The target was a diphosphoinositol-polyphosphate diphosphatase from Flavobacteriaceae.

Target sequence: MQTTFKNNRVIFLFMLSVVCFVPTSHAQELPFQQIESSHFHNLYKLNDNLYRSEQPSKKGMKDLESLGIQSVINFRRKPTDEQKLKGLDLELYNLPLKAGELDVDDIFTALQTIQQAEQPVLIHCWHGSDRTGAIVAASRMVFENWSKDKAIAEFTDKRFGYHKKMYPNLIPLLESLDVALLKSKLKAEL

Starting minibinder sequence: RRTREQRREIRRYFRQQAREKLQRMRRRGRSTDRIERLAQRVLHNRSPDQLEDDFEDLQDAVDDLD

All structures and binding effects described here were inferred by computation rather than observed.

The first design carried F55W, in the binder's third helix, and was expected to bind about as tightly as the starting sequence. Phe55 had only grazed the target's Trp126, and the larger indole only grazed its His127. Neither ring made substantial contact, and phenylalanine was retained.

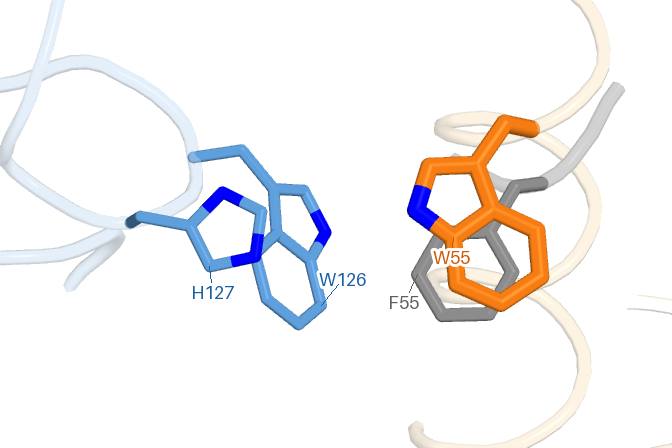
F55W beside target Trp126 and His127, with the old side chain in gray, the new one in orange and target residues in blue. Dashes in these pictures mark polar contacts in a single prediction; the description keeps to bonds found in a majority of the models.

With E9N, in the first helix, predicted binding seemed level with the best design so far. Glu9 had rested against the target's Lys165, whereas the shorter, neutral asparagine only brushed Lys165 and Met166. That contact apparently contributed little, and the mutation was set aside.

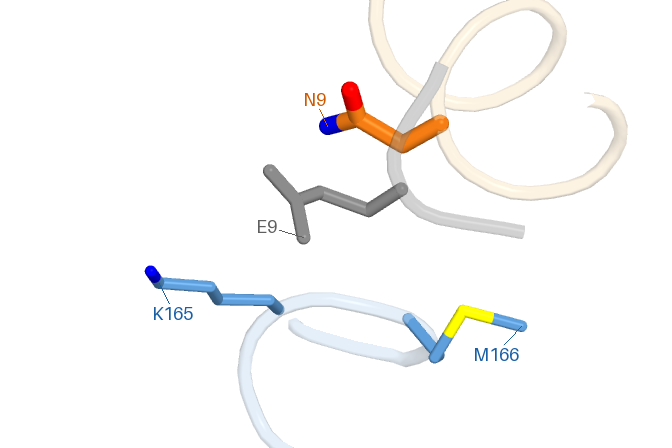
E9N with target Lys165 and Met166.

The model estimated that Q59R diminished binding. Gln59, in the third helix, had lain against the target's Trp126, but the arginine variant could not be placed reliably. A long, positive side chain may have been ill suited to a surface that also presented the target's Arg76. Glutamine stayed.

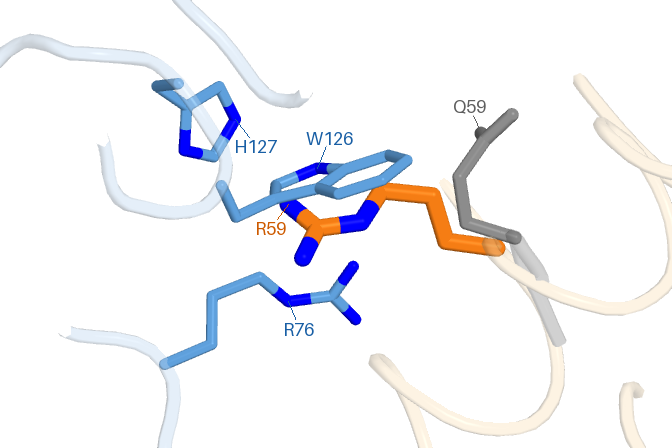
Q59R laid onto the earlier design's pose, with target Arg76, Trp126 and His127.

The D63Q design was predicted to bind better and became the best design so far. Near the end of the third helix, Asp63 had found no lasting partner. Glutamine, longer and able to donate as well as accept hydrogen bonds, bonded to the target's Lys84 and the backbone of its Gln55, and settled against its Ser57. These gains apparently outweighed the loss of a hydrogen bond between binder Tyr13 and target His127.

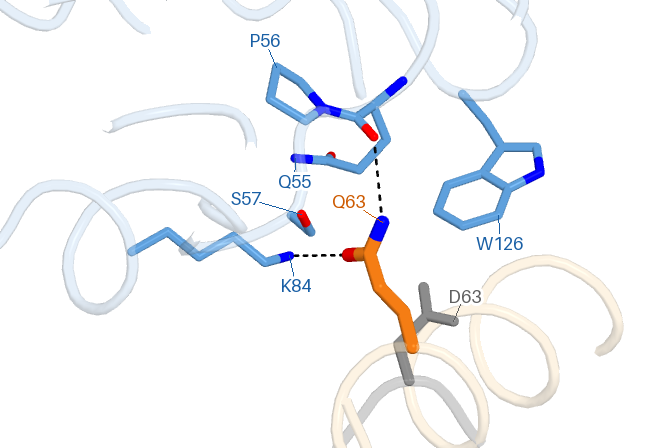
D63Q with target Gln55, Ser57 and Lys84.

In a word, the predicted effect of D49S was neutral. Aspartate and serine at this third-helix position both made only glancing contact with the target's Arg77, suggesting that the charge mattered little. Asp49 was kept.

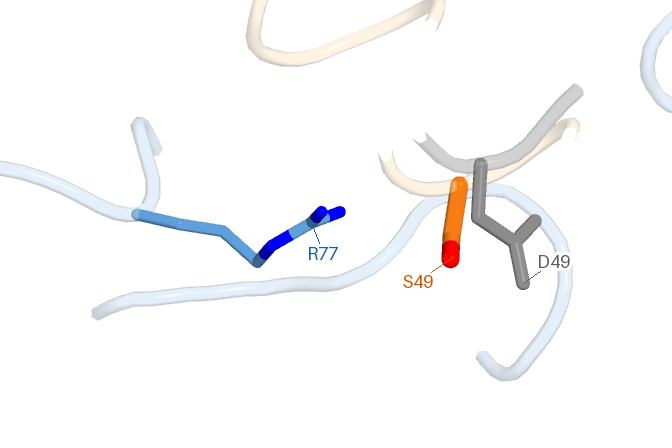
D49S with target Arg77.

A design combining D49P and Q63N was expected to bind more weakly than the best design so far and was discarded. No dependable binding arrangement emerged. Proline could have disturbed the helix where Asp49 had skirted the target's Arg77. Asparagine, one methylene shorter than glutamine, might equally have fallen short of the target's Gln55, Ser57 and Lys84. The two effects could not be separated.

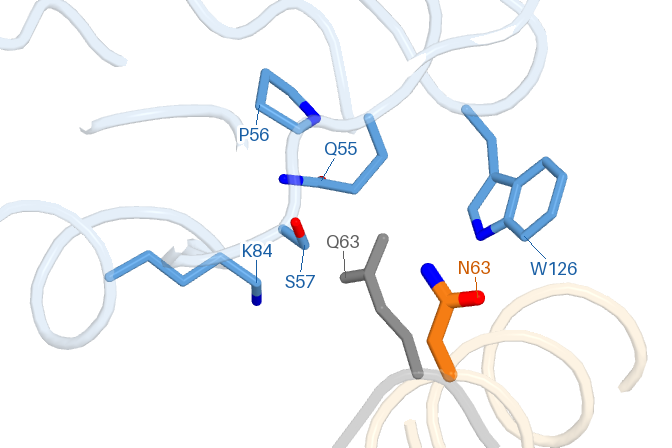
Q63N with target Gln55, Ser57 and Lys84.

Computed binding for Q59M was far stronger than for the best design so far, and the mutation was carried forward. Gln59 had by then been both touching and hydrogen-bonding to the target's Trp126. Methionine gave up the bond but kept the packing, and its flexible, nonpolar side chain probably suited the indole better than either an amide or a charged group. The binder's first helix also gained contacts: Gln6 bonded to the backbone of target Met166, Glu9 met the same residue, and Tyr13 recovered its bond to target His127.

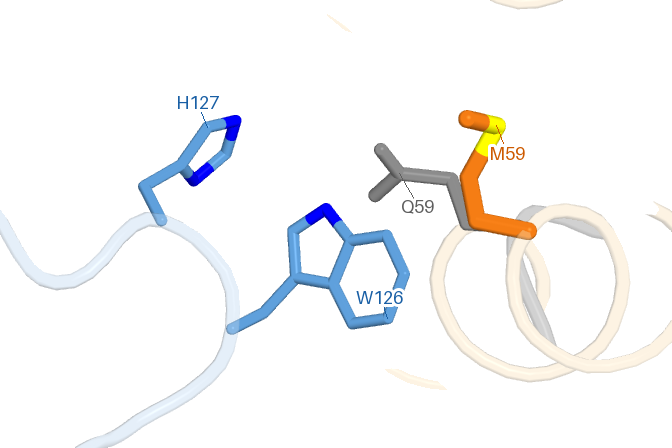
Q59M with target Trp126 and His127.

The model estimated that E56A and D60N together greatly diminished binding, and neither was kept. In the third helix, Glu56 had formed salt bridges with the target's Arg76 and Arg131 while lying against Arg76 and Trp126, and Asp60 had also paired with Arg76. With both charges removed, the binder had no well-defined position on the target. The acidic pair probably anchored the helix, although each residue's share remained unknown.

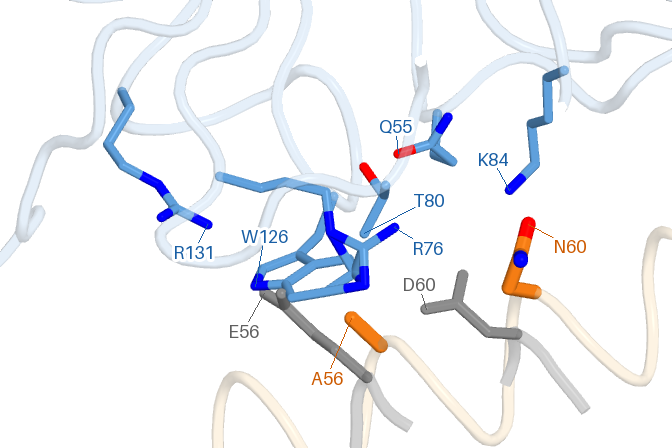
E56A and D60N with target Arg76, Trp126 and Arg131.

The design with E9Q and F14Y, both in the first helix, brought neither gain nor loss in predicted binding. Gln9 kept contact with the target's Lys165 but left Met166. Tyr14 lay against Met166 as phenylalanine had, and its hydroxyl group added a hydrogen bond to the target's Tyr167. The extra bond yielded no net benefit in this pairing, and both mutations were left behind.

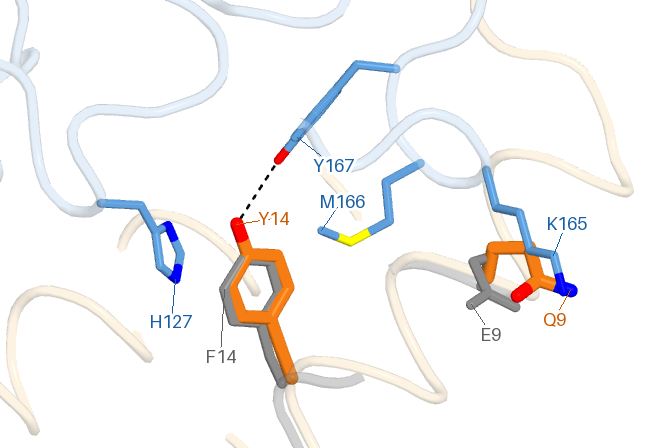
E9Q and F14Y with target Lys165, Met166 and Tyr167.

Taken together, R2L and F55W were predicted to be better, giving a new best design so far. Arg2, in the binder's N-terminal loop, had made no persistent contact, whereas leucine nestled against the target's Gly100, where the absence of a side chain can let a nonpolar group approach the backbone. Trp55, like Phe55, only skimmed the target's Trp126 and His127. Elsewhere, binder Gln6 gained a hydrogen bond to target Asn169, and binder Glu52 a salt bridge to target Arg131. Since F55W alone had been neutral earlier, leucine was the likelier cause.

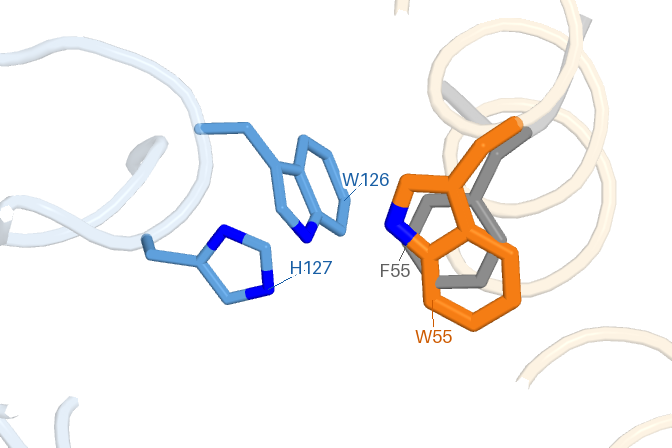
F55W with target Trp126 and His127.

The M59Y design was expected to bind far more weakly than the best design so far, so methionine remained. Tyrosine still met the target's Trp126 and also reached its His127, but binder Tyr13 lost its hydrogen bond to target His163, Glu52 its bond to target Tyr167, and Gln63 its contact with target Ser57. The bulky, rigid ring may have shifted the binder, adding local contact at the expense of the wider interface.

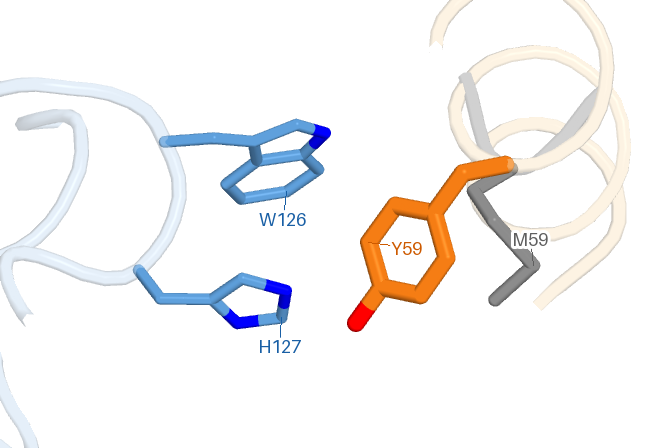
M59Y with target Trp126 and His127, the old binder laid onto the new pose.

Modelled binding for E9Q alone was level with the best design so far. Glutamine lay along the target's Lys165 and Met166 just as glutamate had, implying that this contact did not need a negative charge. Glu9 stayed.

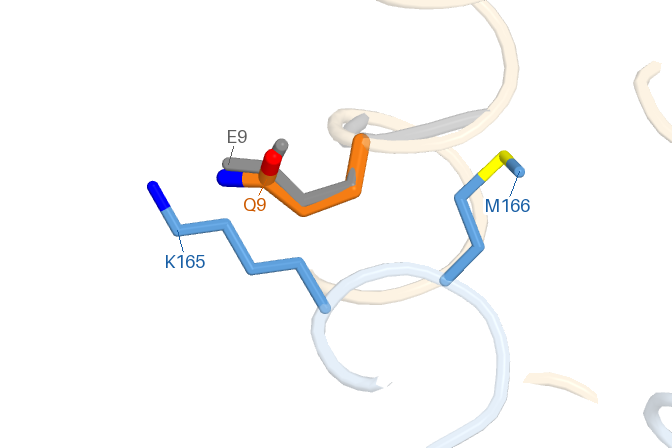
E9Q with target Lys165 and Met166.

The model estimated that E9W left binding essentially unchanged, and it was not adopted. The much larger side chain touched the same target residues, Lys165 and Met166, suggesting an open position that accepted bulk without rewarding it.

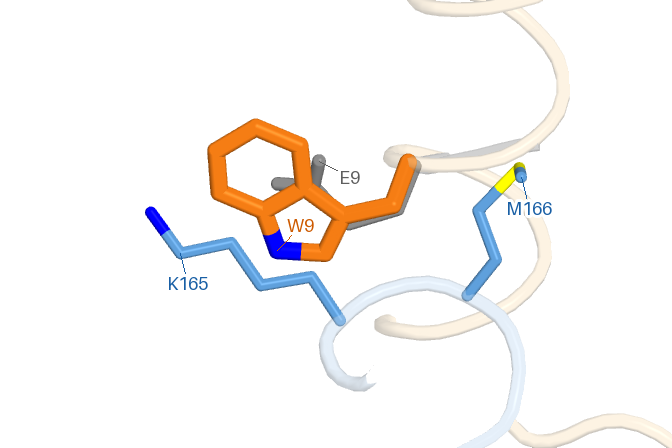
E9W with target Lys165 and Met166.

The pairing of E9N and E52Q was predicted to give no gain and no loss, and was passed over. Asn9 kept both target neighbours and added a hydrogen bond to the backbone of Lys165. In the third helix, Gln52 preserved the bond to target Tyr167 but lost the salt bridge to Arg131, while binder Asp53 gained packing against target Arg77. Either these changes offset one another or each was minor.

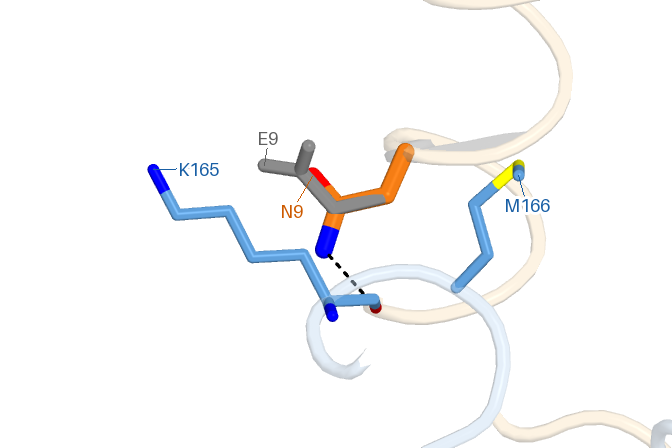
E9N with target Lys165 and Met166.

For the reversion L2R, the prediction was, in a word, worse. Arginine scarcely reached the target's Gly100, against which leucine had packed, and binder Gln6 lost its bond to target Asn169. Because Trp55 was still present, this design isolated the benefit of Leu2, which was retained.

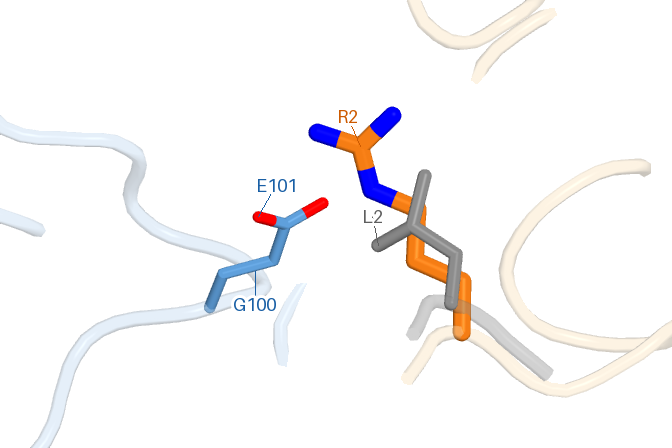
L2R with target Gly100 and Glu101.

With E9N alone on this background, the binder was expected to hold the target about as tightly as the best design so far. Asparagine again touched the target's Lys165 and Met166 and bonded to the Lys165 backbone, without benefit, so Glu9 remained. The result also suggested that E52Q had cost little in the earlier pairing.

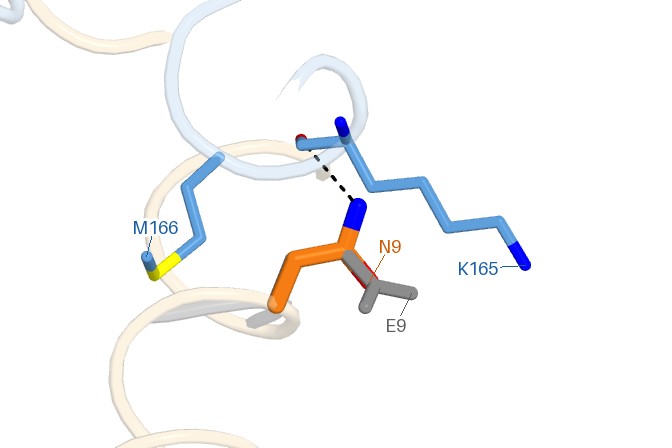
E9N with target Lys165 and Met166.

Predicted binding with R24Q and L65V seemed level with the best design so far. These positions, in the first and third helices respectively, had no regular contact with the target before or after mutation, which probably explained the lack of effect. Neither mutation was taken up.

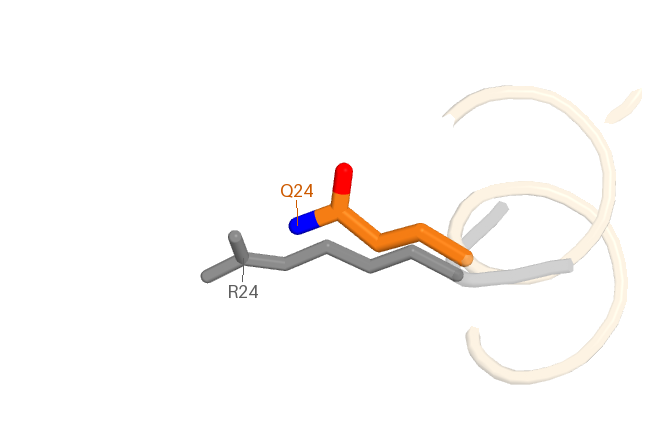
R24Q, with no target residue near enough to be drawn.

The best design overall carried R2L, F55W, Q59M and D63Q. It had a confidently modelled interface and was predicted to bind far better than the starting sequence.

Final sequence: RLTREQRREIRRYFRQQAREKLQRMRRRGRSTDRIERLAQRVLHNRSPDQLEDDWEDLMDAVQDLD

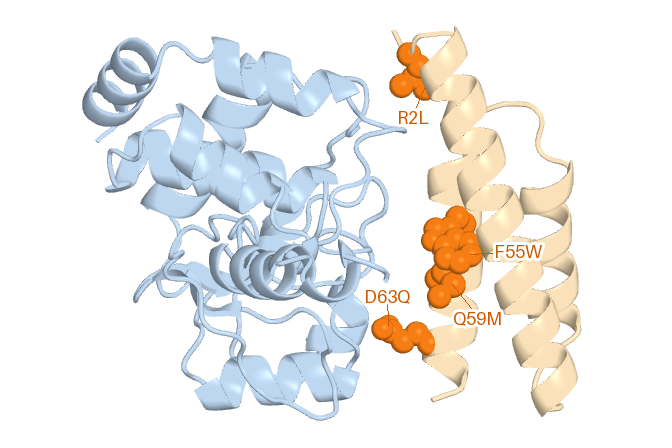
The final complex, with the target in pale blue, the binder in pale orange and side chains differing from the start as orange spheres.

The predictions favored a binder whose third helix presented acidic side chains to the target's basic loops and Arg131. Glu56 and Asp60 engaged target Arg76, with Glu56 also reaching Arg131, while Asp53 and Asp57 paired with target Arg77 and Lys78. Position 59 was best served by flexible, nonpolar methionine against target Trp126, position 63 by a long, neutral amide reaching target Ser57 and Lys84, and position 2 by leucine against target Gly100. In the first helix, Gln6, Ile10, Tyr13 and Phe14 supplied hydrogen bonds and nonpolar contact around target His163 to Asn169, although their individual importance was not tested.

Position 9 accepted every replacement tried, and the mutations at 14, 24, 52, 55 and 65 showed no clear effect of their own, nor did serine at 49. The predictions argued against removing the charges at 56 and 60 together, placing arginine or tyrosine at 59, restoring arginine at 2, or combining proline at 49 with a shorter amide at 63.